User: Which surface of this helix-turn-helix transcriptional regulator does the antibody Fv cover?

Target: MVNIRKLKAKLVEKDISIIELANVLGIDKSTVYRKLNKSGENFTVKDVEKISKALSLTYDDINDIFFTNVVA

Starting Fv: VH: QLQLQESGPGLVKPSETLTLTCTVSGGSVKTDLIAWVWIRQPPGKGLEWIGHILSDGTTNYNPSLKSRVTVSVDTSKNQFSLKLNSVAATDTALYYCARIPAIPTPDDGDIWGQGTLVTVSS VL: QSALTQPASVSGSPGQSITISCTGTSSDMGDDVLVSWYQQHPGKAPELMIYKDSKRLSGVSDRFSGSKSGNTASLTISGLQAEDEADYYCSSLTDRNKYVFGGGTKLTVL

Predicted complex (target, then binder):
Amino acid sequence: MVNIRKLKAKLVEKDISIIELANVLGIDKSTVYRKLNKSGENFTVKDVEKISKALSLTYDDINDIFFTNVVA
Amino acid sequence: QLQLQESGPGLVKPSETLTLTCTVSGGSVKTDLIAWVWIRQPPGKGLEWIGHILSDGTTNYNPSLKSRVTVSVDTSKNQFSLKLNSVAATDTALYYCARIPAIPTPDDGDIWGQGTLVTVSS
Amino acid sequence: QSALTQPASVSGSPGQSITISCTGTSSDMGDDVLVSWYQQHPGKAPELMIYKDSKRLSGVSDRFSGSKSGNTASLTISGLQAEDEADYYCSSLTDRNKYVFGGGTKLTVL
Repeated sequence: MVNIRKLKAKLVEKDISIIELANVLGIDKSTVYRKLNKSGENFTVKDVEKISKALSLTYDDINDIFFTNVVA
Repeated sequence: QLQLQESGPGLVKPSETLTLTCTVSGGSVKTDLIAWVWIRQPPGKGLEWIGHILSDGTTNYNPSLKSRVTVSVDTSKNQFSLKLNSVAATDTALYYCARIPAIPTPDDGDIWGQGTLVTVSS
Repeated sequence: QSALTQPASVSGSPGQSITISCTGTSSDMGDDVLVSWYQQHPGKAPELMIYKDSKRLSGVSDRFSGSKSGNTASLTISGLQAEDEADYYCSSLTDRNKYVFGGGTKLTVL
């Protein structure tokens, strides 16, 4: 489960625009919006790796944003 | 110090394939969050983006050239390359390679090569 | 023809300020599009000066400033110097991960 609110907060904190995120992921802006809104597209493992590097996420950030479900 | 150097033929005949190579020194083509870019400038005219490739192999091409263009990376030689098929006189230009960060900072902006002139002539 | 429209030329005297405009459609120049400005001296490669609409690279004089409003980006050069005489290009990174360039503006310092 992806915590989209925390991801968006991190984008604002790091001053990373949606078009910059699209460039990082190698996809167009509309696809990024669909992933952020969960409208038919999830973030891939490769997306998570690229985002984590681009935002300089800590291990705790990665877990809080991309792996928030502590219940099996 | 990171530098880019274009290499390739200065003269190409019409209908042939243009191949250019950009050699990266002082850095790696495998660097994440970098676009490896080809741009051209016809004599006396403006800049035109040709296409680019990311470290993960993802490519984006100028739609006006997409049917004729391939950009690739050779990690073993620390190079990236442009292939442009079926050239015509309108492809005569100064060709630049560039390293463009996906997220620029005040100290990490574009790095461009010096350019190599390619003339398409019989 | 270029997706972004710039004046073909601009001139000014030493010490004056000038502004170069760059206009496009909403898709090429709108709110979420990132604009860059390049300076190109004769015989040289373009050099990035301004990125993300208004941010300067280290080493770029604060006489150079960028802004964007609506579908128009502007590069303002204050305190013109002879060395500012060059061609200037705007570019944008569009929502389809493609770069577009303006046609270029030749700045003459009189």

Model: It covers a patch of helices and loops, with hydrophobic I16, I19, V24 and A54 among acidic D15 and E20 and basic K29, K50 and K53. All structures and outcomes here are computed predictions, not measurements. H: and L: mark the antibody's heavy and light chains, target residues have no prefix, and numbering is sequential along each chain. Each mutant is compared with its parent, the best design so far.

User: Is it favourable to change D to E at H:56, L to F at L:34, K to S at L:55 and T to V at L:94?

Model: H:D56 pairs with K50 and L:K55 with D15; L:L34 lies against I19 and E20, and L:T94 grazes I19. The prediction is strongly unfavourable. No reliable pose emerges to explain why.

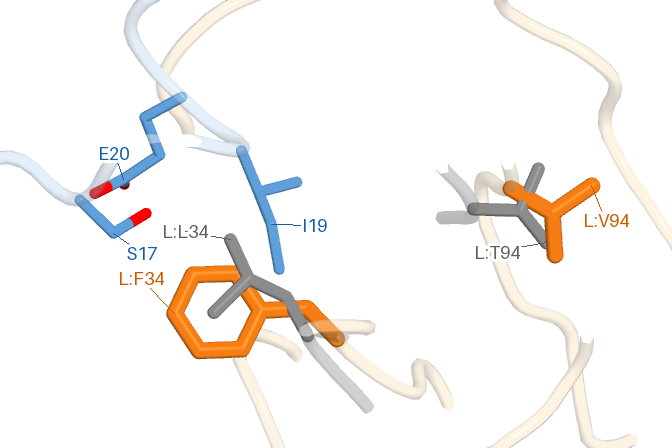
L to F at L:34 and T to V at L:94, old side chains gray and new orange, with target I19 and E20 in blue. Only one of the repeated predictions is pictured each time, with dashes for its possible hydrogen bonds; the text counts only contacts that most of the models share.

User: How is recognition affected by D to S at H:32, D to E at L:32, L to F at L:34 and D to Y at L:95?

Model: H:D32 pairs with K53, both light-chain aspartates contact K29, and L:L34 covers I19 and E20. Predicted recognition suffers. The pose is uncertain, but removing acids near lysines may contribute.

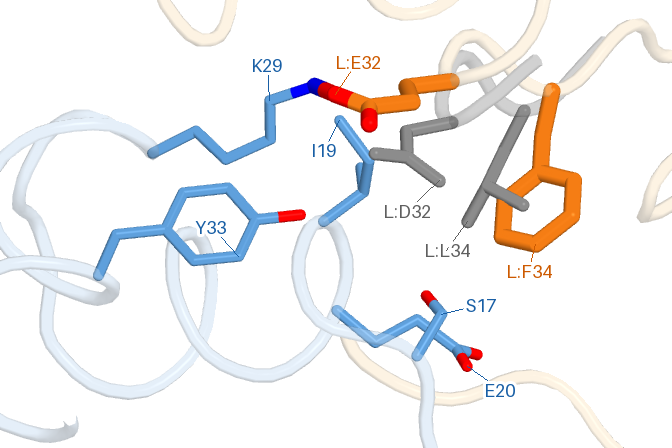
L to F at L:34 and D to E at L:32, near I19, E20 and K29.

User: Suppose D to S at H:32, L to K at H:33, D to K at L:32 and D to S at L:95 are introduced. What happens?

Model: The aspartates face K53 and K29, while H:L33 nestles against V24, K53 and A54. Binding is expected to weaken greatly. The geometry is unresolved, though lysines facing lysines plausibly repel.

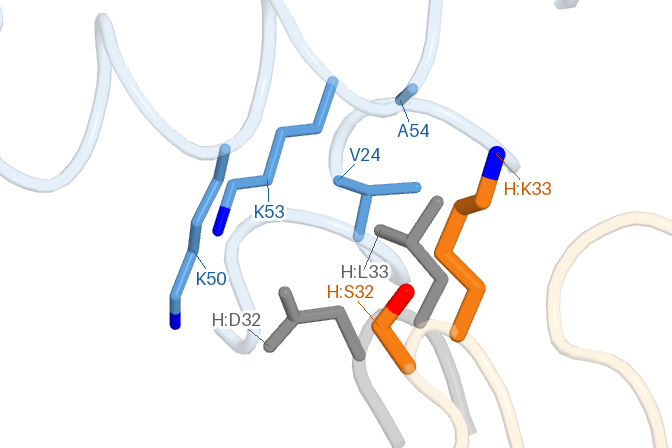
L to K at H:33 and D to S at H:32, near V24, K53 and A54.

User: Are K to H at L:52 and N to S at L:97 favourable?

Model: L:K52 forms salt bridges with D15 and E20; L:N97 hydrogen-bonds to the N23 and I27 backbones. The pair looks neutral in the prediction, so the parent stays. Histidine hydrogen-bonds to E20 and the D15 backbone, serine to N23, and L:R96 pairs with D28, perhaps offsetting the lost bridges.

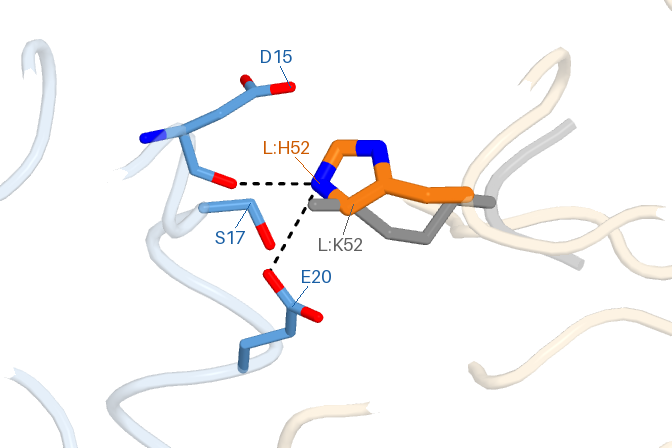
K to H at L:52, near D15 and E20.

User: How does recognition respond to D to G at H:32, L to W at H:33, T to Q at H:58 and K to N at L:52?

Model: H:D32 and H:L33 meet K53, H:T58 touches G26, and L:K52 bridges D15 and E20. Modelled recognition suffers badly. Without a dependable pose, lost charge pairs and tryptophan crowding are only possibilities.

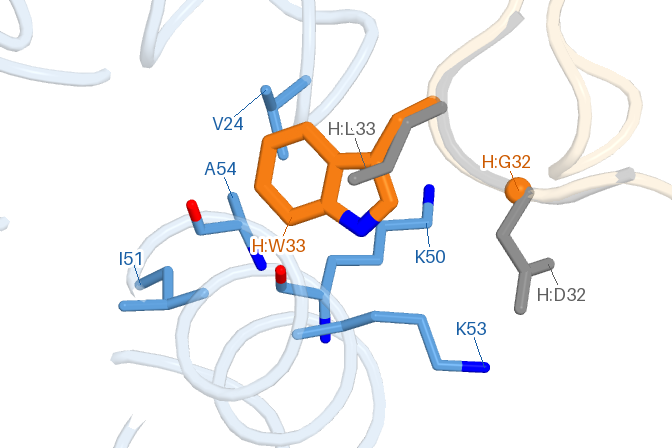
L to W at H:33 and D to G at H:32, overlaid on the parent's pose near V24 and K53.

User: What if D becomes W at L:32, K becomes D at L:52, L becomes P at L:93 and Y becomes E at L:99?

Model: L:D32 pairs with K29 and L:K52 with D15 and E20; L:L93 contacts I19 and N23, and L:Y99 brushes N23. Predicted binding falls sharply. No pose is trustworthy, but aspartate probably suits those two target acids poorly.

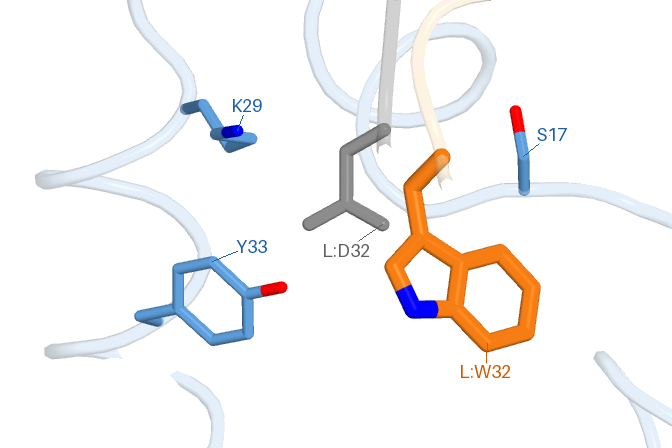
D to W at L:32, overlaid on the parent's pose near K29 and Y33.

User: State whether I to W at H:103 with R to K at L:96 is favourable.

Model: H:I103 sits against I16, E20 and V24; L:R96 skims D28. The pair is predicted to be very unfavourable. Tryptophan may be too bulky, though no reliable pose confirms this.

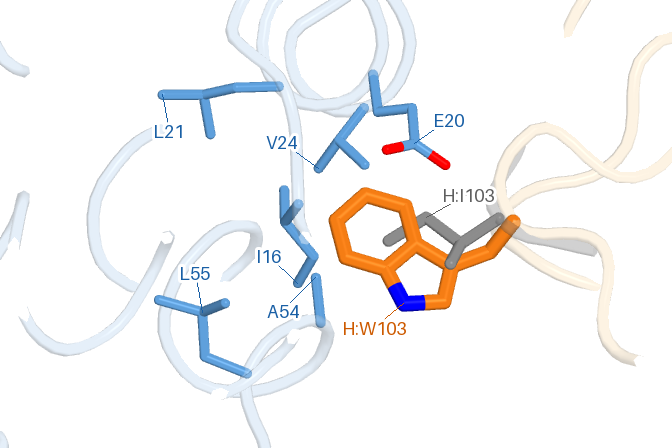
I to W at H:103, near I16, E20 and V24.

User: What do A to T at H:102, L to T at L:34, K to Y at L:52 and L to M at L:93 do to recognition?

Model: H:A102 touches V24, both leucines meet I19, and L:K52 pairs with D15 and E20. Computed recognition suffers greatly. The pose is too uncertain to suggest a cause.

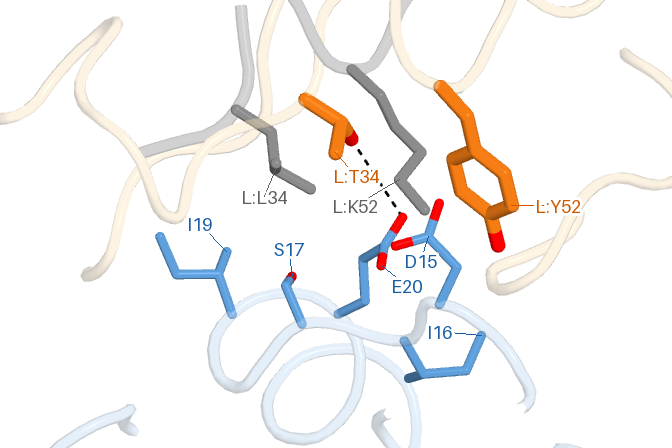
K to Y at L:52 and L to T at L:34, near D15, I19 and E20.

User: Suppose the mutations are L to M at H:54 and G to N at L:30.

Model: H:L54 grazes N23 and G26; L:G30 has no stable contact. Binding is expected to improve, and this mutant becomes the parent. Neither new residue steadily touches the target, so the benefit may be indirect: L:D32 reaches I19 and L:T94 gains a backbone hydrogen bond to N23, although other contacts disappear.

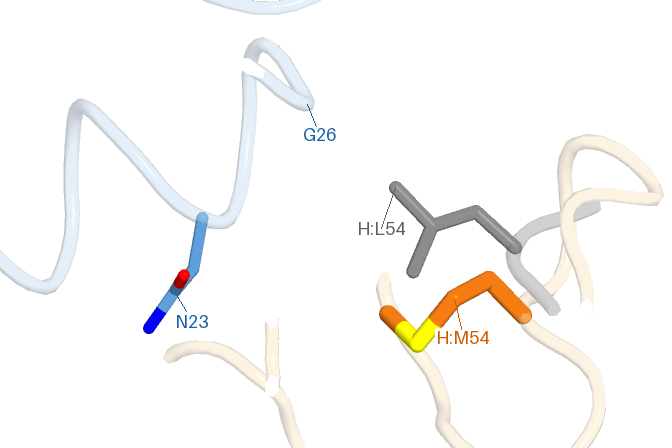
L to M at H:54, near N23 and G26.

User: Are D to N at H:107 and L to P at L:57 favourable or unfavourable?

Model: Both original residues lack lasting target contact. The predicted effect is neutral, and the parent stays. The replacements make no lasting contact either.

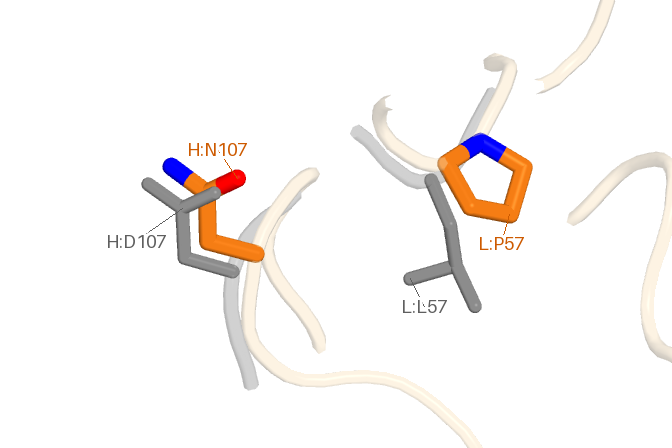
D to N at H:107 and L to P at L:57, with no target residue nearby.

User: How does recognition change with A to L at H:102, P to G at H:104, D to N at H:107 and K to T at L:98?

Model: H:A102 now only brushes E20 and V24, H:P104 grazes E20, and the others lack steady contacts. Predicted recognition improves, and all four carry forward. Leucine rests on N23 and V24, with a backbone hydrogen bond to N23; glycine makes one to E20. H:I103 also reaches A54, and H:D56 pairs with K46. A closer-fitting CDR-H3 loop is plausible, though no mutation is isolated.

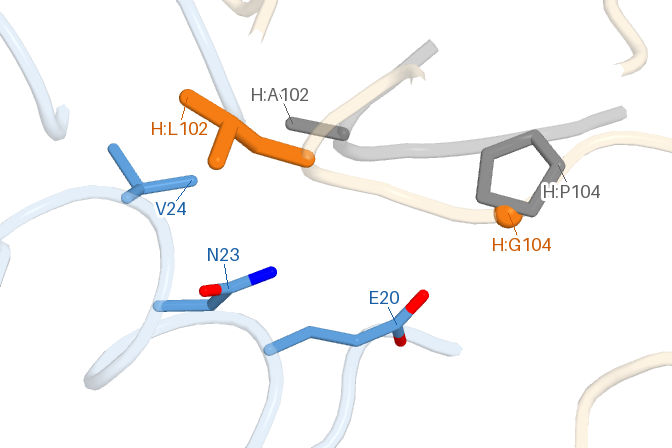
A to L at H:102 and P to G at H:104, near E20, N23 and V24.

User: What happens with L to V at H:102 and N to G at L:30?

Model: H:L102 engages N23 and V24; L:N30 has no regular partner. Binding is predicted to weaken greatly. Valine loses V24 and the backbone bond to N23, and the bridges from H:D56 to K46 and L:D95 to K29 vanish. Either mutation could be responsible.

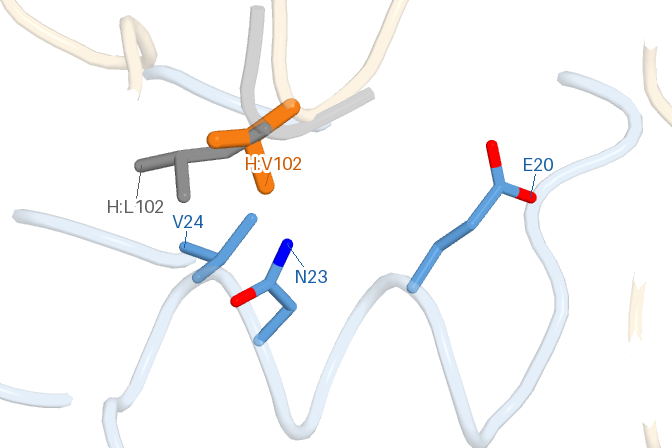
L to V at H:102, near E20, N23 and V24.

User: Is D to Q at H:32 with D to W at L:95 favourable?

Model: These aspartates form salt bridges with K53 and K29, respectively. The computed effect is strongly unfavourable. Glutamine touches K53 without pairing charges, while tryptophan loses both the bridge and a backbone bond to K29, suggesting these lysines prefer acidic partners.

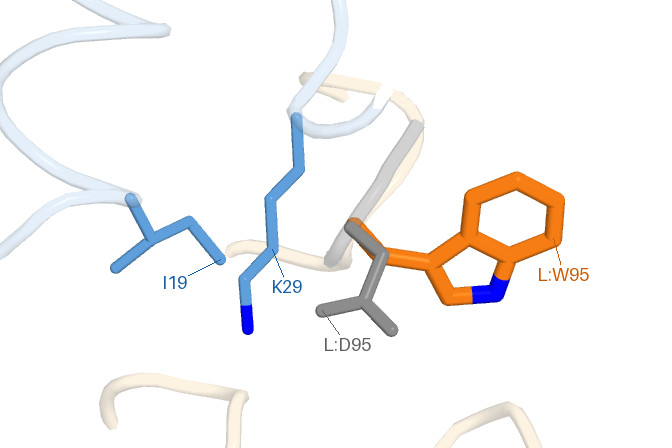
D to W at L:95, near I19 and K29.

User: How does recognition fare with M to Q at H:54, T to I at H:58, T to S at H:59 and K to R at L:55?

Model: H:M54 skims N23, V24, G26 and K50, H:T58 hydrogen-bonds to K50, H:T59 lacks stable contact, and L:K55 pairs with D15. Predicted recognition is essentially unchanged, so the parent stays. Arginine keeps the bridge. Glutamine bonds to K50 and the N23 and V24 backbones, perhaps compensating for isoleucine merely resting on K50.

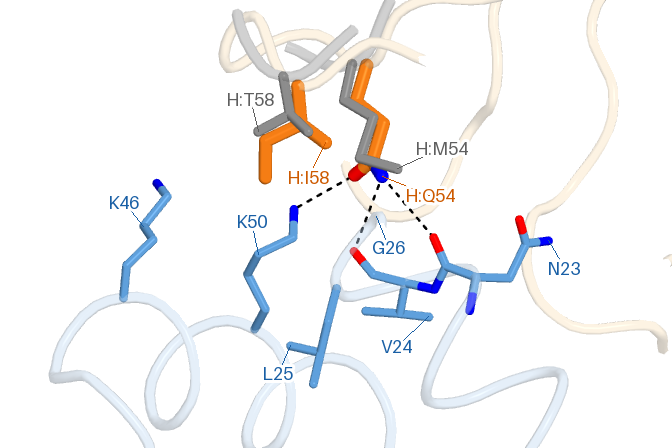
M to Q at H:54 and T to I at H:58, near N23, V24 and K50.

User: Suppose L to A at H:102 comes with V to N at L:33.

Model: H:L102 covers N23 and V24; L:V33 has no persistent contact. Binding is expected to weaken. Alanine keeps the backbone bond but loses the packing, a likely cost, while asparagine only grazes I19.

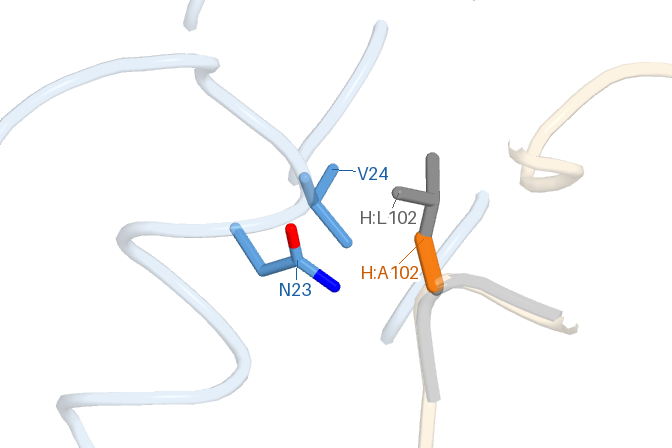
L to A at H:102, near N23 and V24.

User: Are D to N at L:32 and R to V at L:96 favourable?

Model: L:D32 pairs with K29, and L:R96 brushes D28. The prediction is unfavourable. Valine settles against D28, but uncharged asparagine scarcely reaches K29, so the missing salt bridge may matter more.

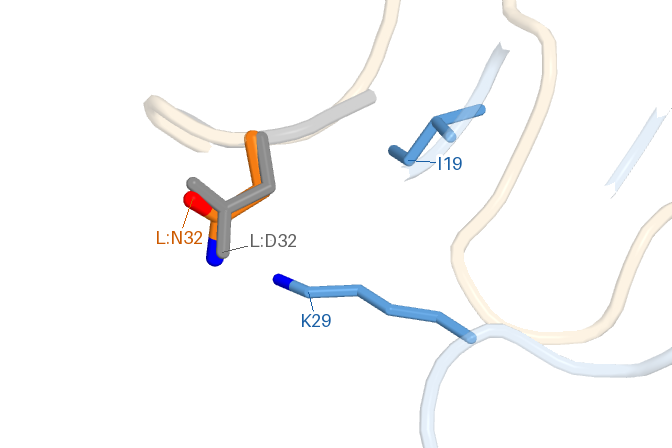
D to N at L:32, near I19 and K29.

User: How do M to R at H:54, L to V at H:102, M to I at L:29 and V to N at L:33 affect recognition?

Model: H:M54 lightly touches N23 and V24, which H:L102 covers; the light-chain pair lacks steady contacts. Modelled recognition suffers. Arginine bonds to N23, and valine keeps leucine's contacts here, so lost packing cannot explain both valine mutants. Both lose the bridge from H:D56 to K46, which may contribute.

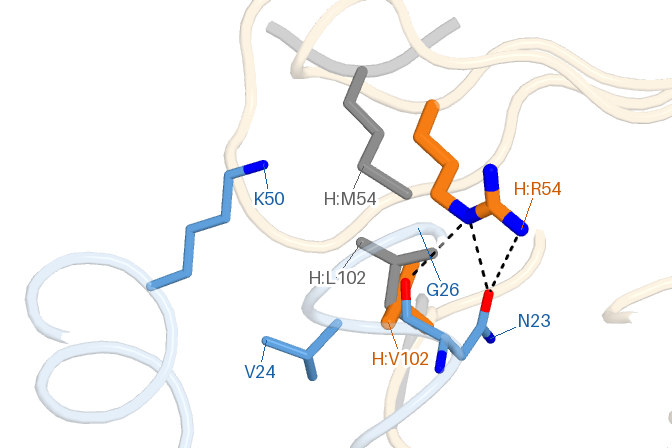
L to V at H:102 and M to R at H:54, near N23, V24 and K50.

User: What happens with M to L at H:54, G to P at H:104, N to G at L:30 and K to R at L:55?

Model: H:M54 skims the N23 region, H:G104 bonds to E20, L:N30 lacks stable contact, and L:K55 pairs with D15. Predicted binding weakens. Arginine retains its bridge, but the backbone bonds at H:104 and H:102 disappear, possibly because proline lacks an amide hydrogen and constrains the loop.

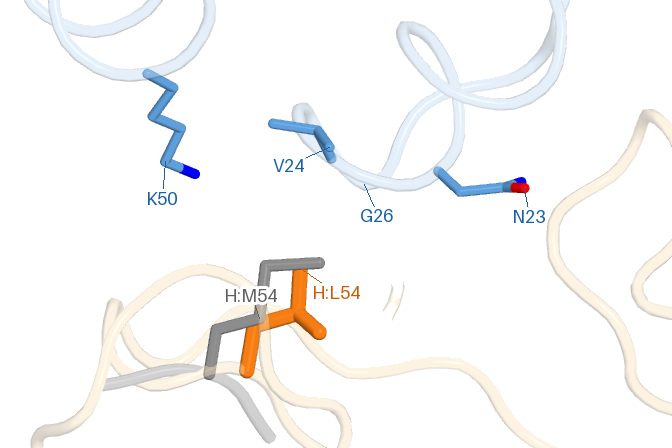
M to L at H:54, near N23, V24 and G26.

User: Which design is best overall?

Model: The current parent, carrying H:M54, H:L102, H:G104, H:N107, L:N30 and L:T98, is predicted to bind far better than the start, with a confidently modelled interface.

Final Fv: VH: QLQLQESGPGLVKPSETLTLTCTVSGGSVKTDLIAWVWIRQPPGKGLEWIGHIMSDGTTNYNPSLKSRVTVSVDTSKNQFSLKLNSVAATDTALYYCARIPLIGTPNDGDIWGQGTLVTVSS VL: QSALTQPASVSGSPGQSITISCTGTSSDMNDDVLVSWYQQHPGKAPELMIYKDSKRLSGVSDRFSGSKSGNTASLTISGLQAEDEADYYCSSLTDRNTYVFGGGTKLTVL

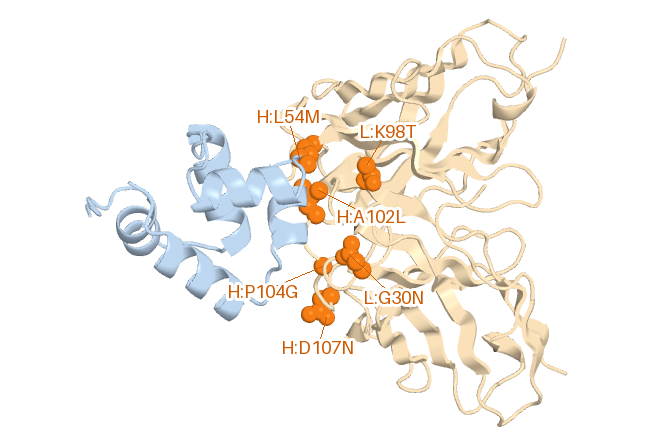
The final complex, target pale blue and binder pale orange, with mutated side chains as orange spheres.

User: What does this target want from a binder?

Model: The predictions favour an aliphatic centre: H:L33, H:L102 and H:I103 around V24, with L:L34 and L:L93 on I19. Backbone hydrogen bonds from H:L102 to N23 and H:G104 to E20 accompany that packing. Around it, they favour complementary charges: H:D32 for K53, H:D56 for K46 and K50, L:D32 and L:D95 for K29, a base at L:55 for D15, and lysine or histidine at L:52 for D15 and E20.

Because the mutations come in groups, individual effects remain inferences. Still, the predictions argue against removing the acids that face lysines, putting bulky aromatics in the centre, shortening H:L102 or restoring proline at H:104.